Designing a minibinder against a Mycoplasmopsis cynos methyltransferase domain-containing protein

The target, a methyltransferase domain-containing protein from Mycoplasmopsis cynos (possibly a single domain of it), had this sequence: MPEIKDLLLEKRRYGLKETITLNEIKLLKNHAPVQKIIGYIEMQDVIIDVSKNVLIPRYETEELIIKILSDHTKSKNLKVLDLCAGSGFIGLALKKHRPNWDVFLVDISPEAIEECNINAKKII

The starting design was a 69-residue minibinder: GFSNRRARDEKELRQLRRQLRRVLRAMFRSDSNGEDSEMVIVPNGPVSPEEIELFMEVMREVEEELEEQ

This is the structural model for those sequences.
């Protein structure tokens, strides 16, 4: 369960003002994850908006990105399909690290596609 | 909430099929070279069996379509 200390730690991580509003306390009491309260995360040198109804990337997701980059260091033009893109984190992080790769983001949720577009504009 | 990993309705699946067909055509069109056209699929998240089945179906259809060209 996220607590006030968890939110303050995450704010410190991003250099945000380490204060908590009444609205944030209400969100914590309703078990909102701290990343949803802040509205974004930073992983793999990208900032990902997660404010829409999408899954928050996990540390396992970061490990997958690192493995893909490591396994394909010689691939100058890899084609990547991010099939359940969510926020678009995986595909967009790969594209930022490998600008010559062709990255495609697909998700059944229209809201997730909207998030992908927001994040792509910010990252790419 | 009702927004969790459920089997999706037919409208959503039709939209996903259309999206997949467009994307897979784009991915395969540029090159038939196996090494240069290598594709990495990242299913990171709850993907229903229906979505996986649909993806595999569309992939086969697009591959056959392009082989006939």

The site was largely hydrophobic, built around two target strands, Lys79 to Leu83 and Phe104 to Val106, with neighboring loops and helices. The binder's first helix lay across target Phe104, Val106 and Ile108. Its single strand paired with the target backbone at Leu81 and Leu83, and its second helix brought Phe55 against the same two leucines.

All structures here were computed, and every effect on binding reflects how a prediction of the complex was judged, not a measurement. Each design was made from, and compared with, the best one so far, called the template.

1. Ser30Pro, in the loop after the binder's first helix, was expected to enhance affinity. Ser30 had hydrogen-bonded to target Lys79, whereas the proline made no lasting contact. However, the backbone of binder Arg29 now bonded to Lys79, and binder Asn44 reached target Ala85. Proline restricts the backbone, so it may have held the loop in a shape that presented its neighbor to the lysine. This design became the template.

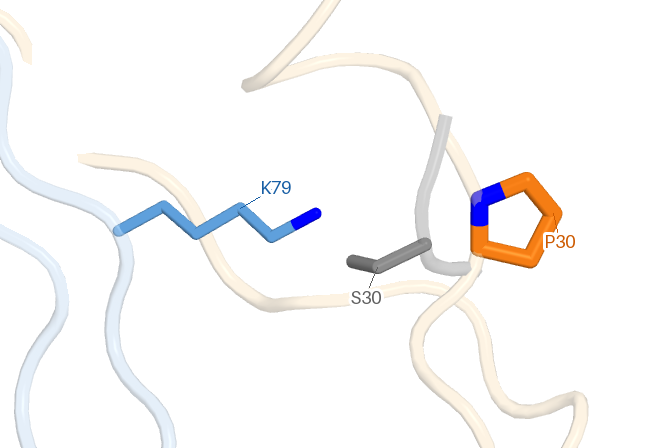
Ser30Pro near target Lys79, with the old side chain in gray, the new one in orange and target residues in blue. Only one of the repeated predictions is pictured each time, with dashes for its possible hydrogen bonds; the text follows the consensus of the predictions, so the two can differ.

2. Glu12Leu in the first helix, together with Arg29Tyr in the following loop, left predicted affinity about the same. Glu12 had rested against target Ile108, and the leucine covered Pro110 as well, a reasonable match for two nonpolar residues. Tyr29 kept the bond to target Lys79, which needs only the backbone. Binder Asn44 exchanged its contact with Ala85 for a hydrogen bond to the Cys84 backbone. Neither mutation was carried forward from this design.

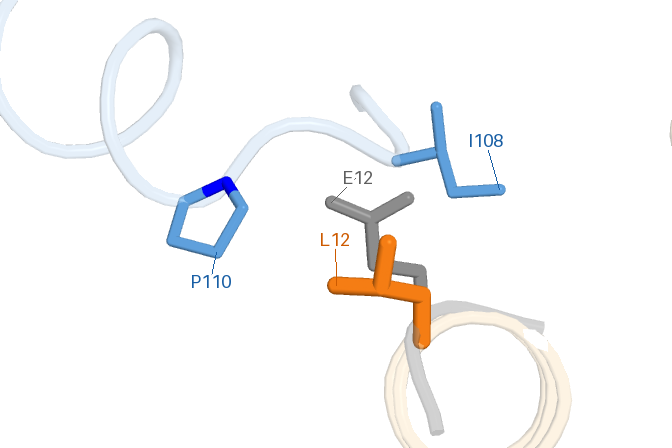
Glu12Leu beside target Ile108 and Pro110.

3. The pair Val23Phe, in the first helix, and Pro46Ala, in the loop after the strand, was expected to reduce affinity. Val23 had sat against target Phe104 and Val106; the phenylalanine kept Phe104 but left Val106 for Lys79 and Leu81. Ala46 gave up the proline's contact with target Leu55 and only grazed Cys84. Despite gains around binder residues 42 to 44, the helix lost contacts at Glu12, Leu20 and Met27. The bulky ring may have displaced it, though the alanine could share the blame. The template stayed as it was.

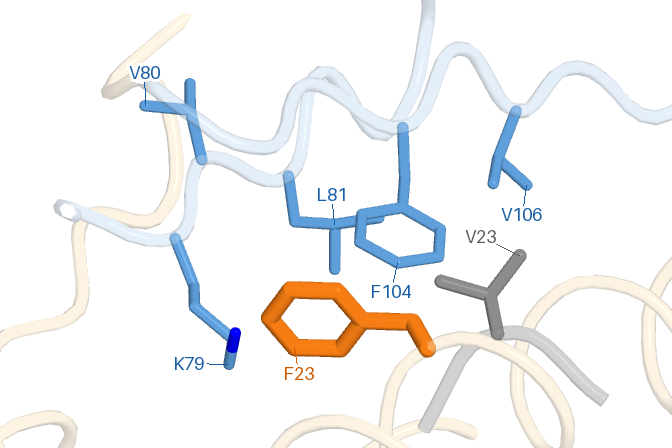
Val23Phe among target Lys79, Val80, Leu81, Phe104 and Val106.

4. With Met27Phe, at the end of the first helix, affinity was expected to fall. The ring kept the methionine's contacts with target Lys79, Leu81 and Phe104 and added Val80. Farther up the helix, though, binder Glu12 and Leu13 both came away from Ile108, and Asn44 also left Ala85. A flexible methionine probably fitted this spot without disturbing the helix, where a rigid ring could not. The methionine was retained.

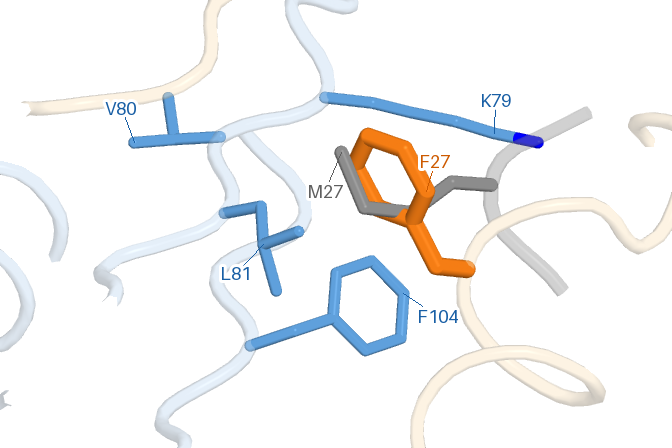
Met27Phe with target Lys79, Val80, Leu81 and Phe104.

5. Ile52Leu, in the second helix, made no appreciable difference to expected affinity. Neither isomer consistently touched the target, and the only change at the interface was that binder Asn44 lost target Ala85. The mutation was not kept.

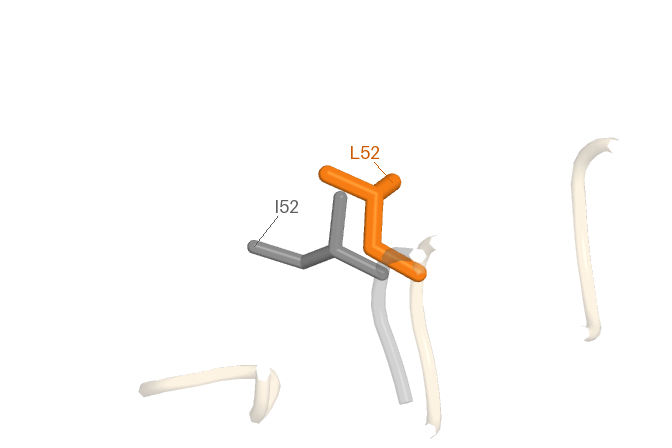
Ile52Leu, with no target residue close enough to be drawn.

6. Glu38Arg, in the loop leading into the binder's strand, was expected to reduce affinity. The glutamate had hydrogen-bonded to target His72 and Ser75 and lain against Leu78. Arginine lost all of this and kept only the backbone pairing with Lys79, while binder Leu13 and Asn44 lost contacts too. A carboxylate accepts hydrogen bonds, and a longer, positively charged donor was presumably a poor substitute beside the histidine and serine. Glu38 stayed in the template.

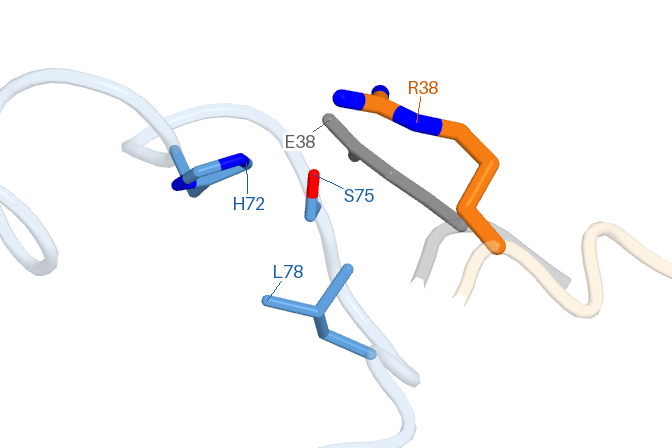
Glu38Arg near target His72, Ser75 and Leu78.

7. Val23Leu and Met27Trp in the first helix, combined with Ser37Tyr in the loop, were expected to reduce affinity sharply. The original residues had together covered target Lys79, Leu81, Phe104 and Val106. The new complex could not be modelled with confidence, so there were no reliable contacts to compare. All the replacements were larger, making crowding a plausible cause, but no single one could be held responsible. All were dropped.

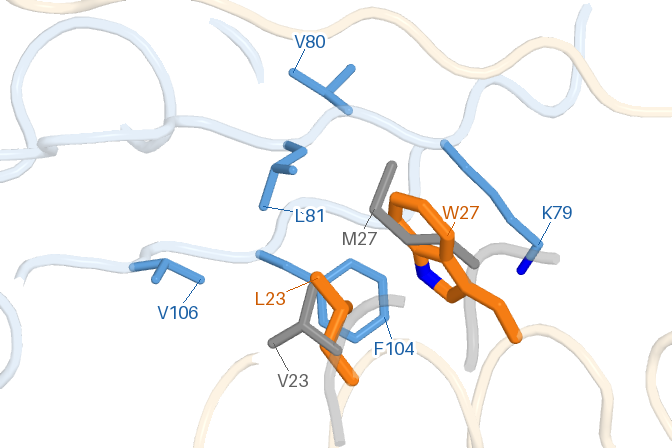
Met27Trp and Val23Leu with target Lys79, Val80, Leu81, Phe104 and Val106.

8. Glu12Leu, this time paired with Leu66Ile in the second helix, was expected to enhance affinity. Leu12 again extended the contact with target Ile108 to Pro110, while residue 66 stayed clear of the target before and after. Better nonpolar coverage was the visible change, but the same leucine had brought no net gain in design 2. Either Tyr29 had masked a benefit there or Ile66 helped indirectly here. Both mutations entered the template.

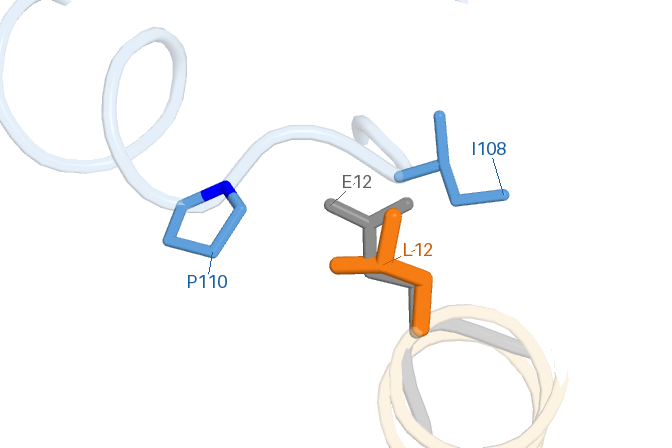
Glu12Leu against target Ile108 and Pro110.

9. Expected affinity was essentially unchanged by Ala26Arg, late in the first helix. Both residues touched target Phe104. The nonpolar base of the arginine could probably do what the methyl group had done, and its charged tip found no steady partner. Alanine was retained.

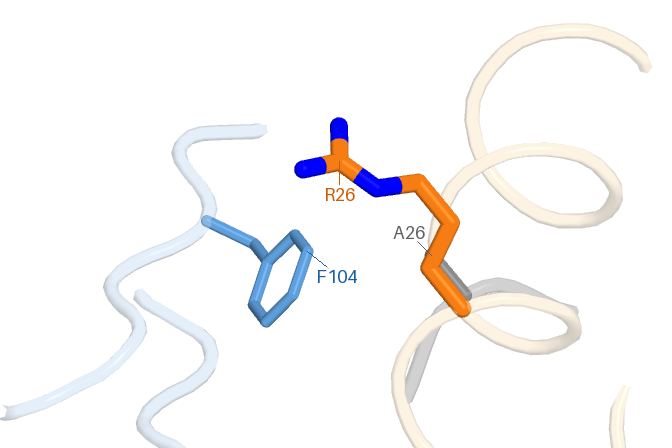
Ala26Arg beside target Phe104.

10. Met39Ile, at the start of the binder's strand, was likewise neutral for predicted affinity. Methionine and isoleucine each only brushed target Leu78 and Lys79, so the side chain seemed to contribute little to the interface. The template did not change.

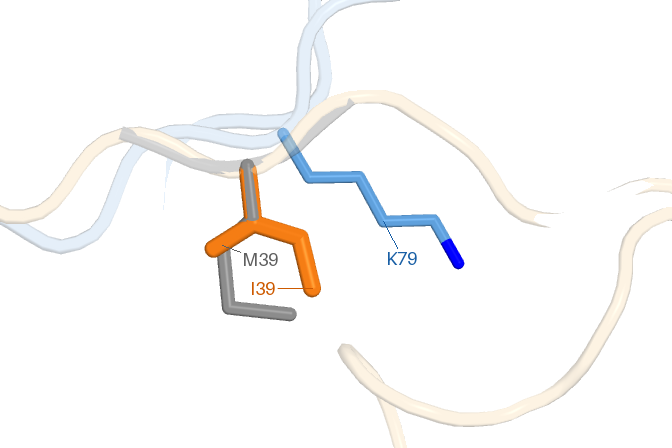
Met39Ile near target Lys79.

11. Leu16Met, in the middle of the first helix, was expected neither to enhance nor to reduce affinity. The methionine held on to target Ile108 and also reached Val106. This surface apparently accepted either medium-sized hydrophobic residue, and the added contact brought no evident benefit. Leu16 remained.

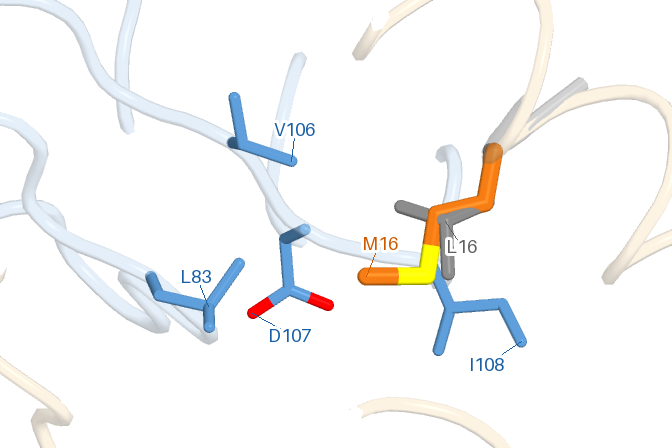
Leu16Met with target Leu83, Val106, Asp107 and Ile108.

12. For Val23Trp in the first helix with Glu38Tyr before the strand, the expectation was a large reduction in affinity. No trustworthy arrangement of the complex emerged. Tryptophan put a very large ring where valine had fitted against target Phe104 and Val106, and tyrosine removed the carboxylate that had bonded to His72 and Ser75. Designs 3 and 6 made either a plausible cause, and neither was kept.

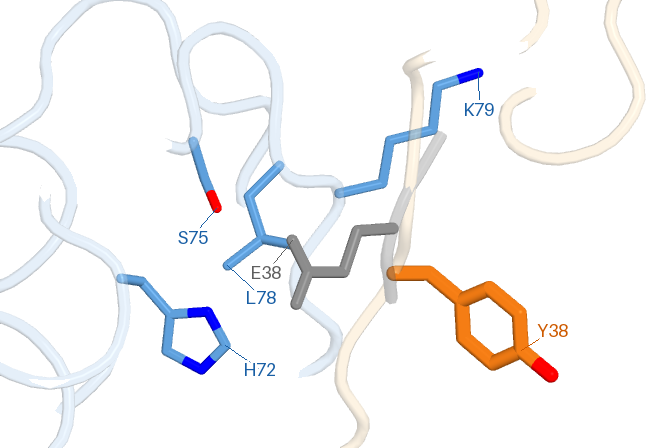
Glu38Tyr with target His72, Ser75, Leu78 and Lys79.

13. Leu12Tyr and Gln19Met, both in the first helix, were expected to reduce affinity greatly. Tyr12 kept target Ile108 but lost Pro110. Met19 lay against Val106, Asp107 and Ile108 but could not reproduce the glutamine's hydrogen bond to the Asp107 backbone. Binder Leu16 and Glu51 also lost Ile108, and Leu20 lost Val106, although Asn44 gained a bond to Asp82. The glutamine may have fixed the helix's position on an otherwise nonpolar surface, but its loss could not be separated from the tyrosine's effect. The template was left alone.

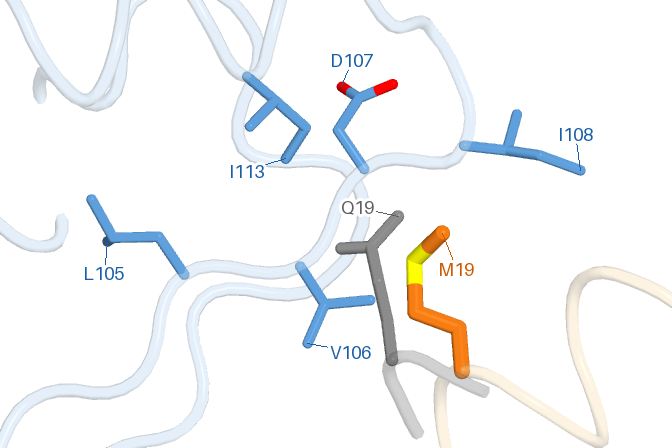
Gln19Met among target Leu105, Val106, Asp107, Ile108 and Ile113.

14. Pro43Phe, at the end of the binder's strand, was expected to enhance affinity. The proline had hardly reached target Ile90, whereas the phenylalanine settled against Leu83. Binder Asn44 moved from the Ala85 backbone to Thr61 and Leu64, Pro46 touched Leu55, and Val42 lost Ile68. The ring probably helped by covering the leucine, and removing proline may also have relaxed the strand's end. This became the new template.

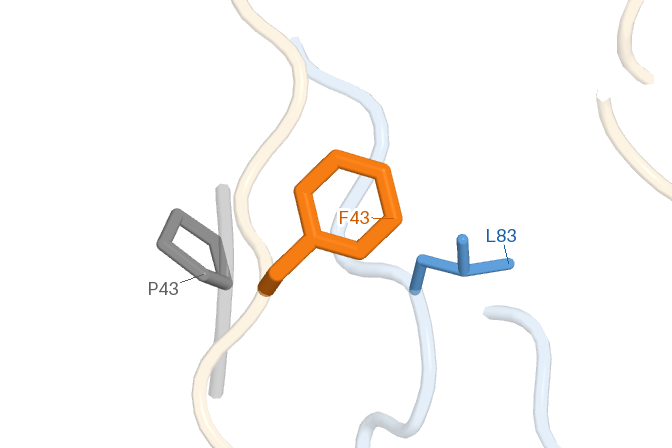
Pro43Phe next to target Leu83.

15. Met39Gln and Val42Ile in the strand, with Val47Leu in the following loop, were together expected to enhance affinity. Gln39 remained peripheral. Ile42 kept its backbone pairing with target Leu81 and Leu83 while its side chain exchanged Ile90 for Ile68 and Val80, and Leu47 added Leu83 to the existing Cys84 contact. Binder Asn44 left Thr61 and Leu64 to hydrogen-bond with Asp82 and the backbones of Leu83 and Cys84, extending the strand pairing, while Val40 lost His72. Slightly larger aliphatic residues may have seated the strand better, though none was tested alone. All were carried forward.

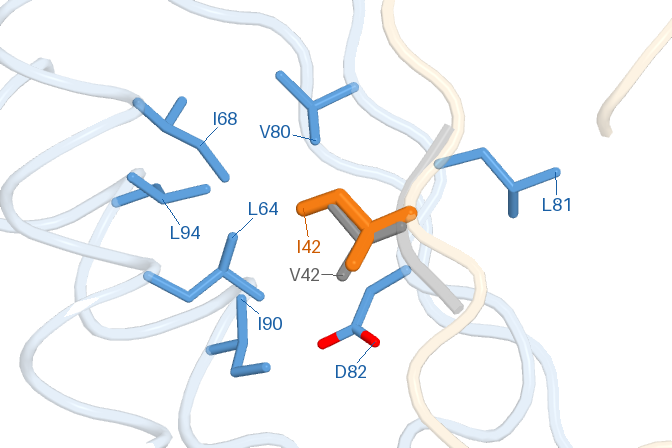
Val42Ile among target Leu64, Ile68, Val80, Leu81, Asp82, Ile90 and Leu94.

16. Asn4Pro and Ala26Arg in the first helix, plus Glu50Ser in the second, had no clear effect on expected affinity. Residues 4 and 50 made no persistent target contact in either form, and Arg26 simply preserved the contact with target Phe104, as in design 9. None was adopted.

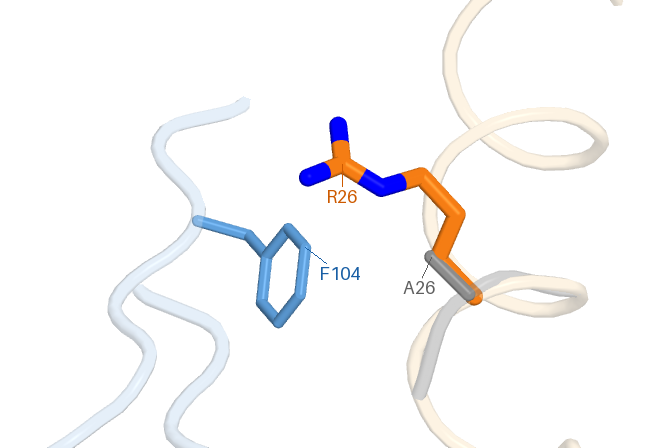
Ala26Arg against target Phe104.

17. Leu20Tyr in the first helix, Ile42Tyr in the strand and Pro46Thr in the following loop were expected to reduce affinity as a set. Tyr20 added target Leu83 to Val106. Tyr42 added Asp82, Ile90, Leu94 and a hydrogen bond to the Gly91 backbone, while Thr46, like the proline, only skimmed Cys84. Binder Val23, Ile41 and Phe55 gained contacts too, but Asn44 lost its bond to Asp82, its pairing with Leu83 and its close contact with Cys84. The added bulk may have cost more at the strand's end than it gained elsewhere. The template stood.

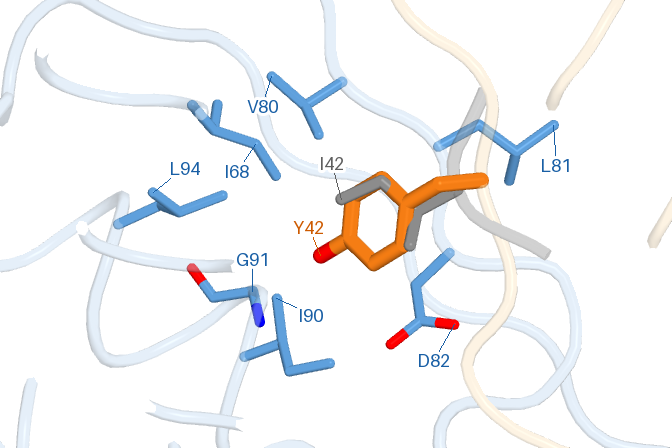
Ile42Tyr with target Ile68, Val80, Leu81, Asp82, Ile90, Gly91 and Leu94.

The best design overall was design 15, which carried Glu12Leu, Ser30Pro, Met39Gln, Val42Ile, Pro43Phe, Val47Leu and Leu66Ile. Its interface was modelled with confidence, and its expected affinity was far higher than that of the start. Its sequence was: GFSNRRARDEKLLRQLRRQLRRVLRAMFRPDSNGEDSEQVIIFNGPLSPEEIELFMEVMREVEEEIEEQ

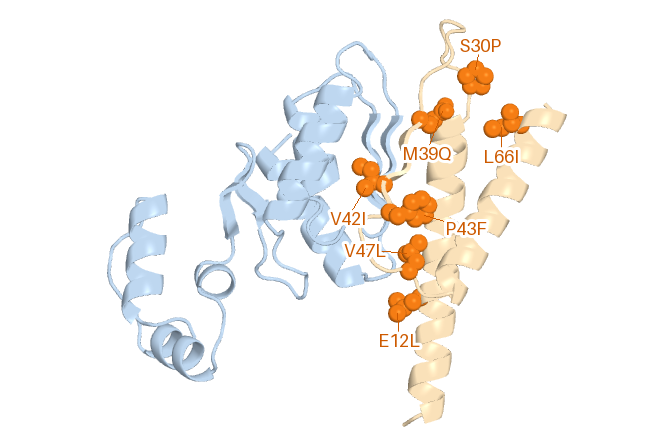
The whole final complex, with the target in pale blue, the binder in pale orange and side chains that differ from the start as orange spheres.

For this target, the predictions favored a binder strand paired through residues 38, 40, 42 and 44 with the backbone of target Lys79, Leu81 and Leu83. The preferred side chains were glutamate at 38 for target His72 and Ser75, isoleucine at 42 against Ile68 and Val80, and asparagine at 44 for Asp82 and Cys84. Binder Phe43, Leu47 and Phe55 provided hydrophobic cover for target Leu83.

Along the first helix, the predictions favored modest nonpolar side chains: leucine at 12 and 20, leucine or methionine at 16, valine at 23 and methionine at 27, covering the target from Pro110 and Ile108 to Phe104 and Leu81. Binder Gln19 supplied a hydrogen bond to the Asp107 backbone, and proline was favored at 30, in the loop beside target Lys79. Binder positions 26, 39 and 52 tolerated the changes tried.

The predictions argued against arginine at binder position 38 and phenylalanine at 27. Less certainly, since these came with other mutations, they disfavored larger residues at 23, tyrosine at 12, 20, 38 or 42, and loss of Gln19. Extra local contacts were a poor guide when they came at the cost of the helix's seating or the strand's hydrogen bonds.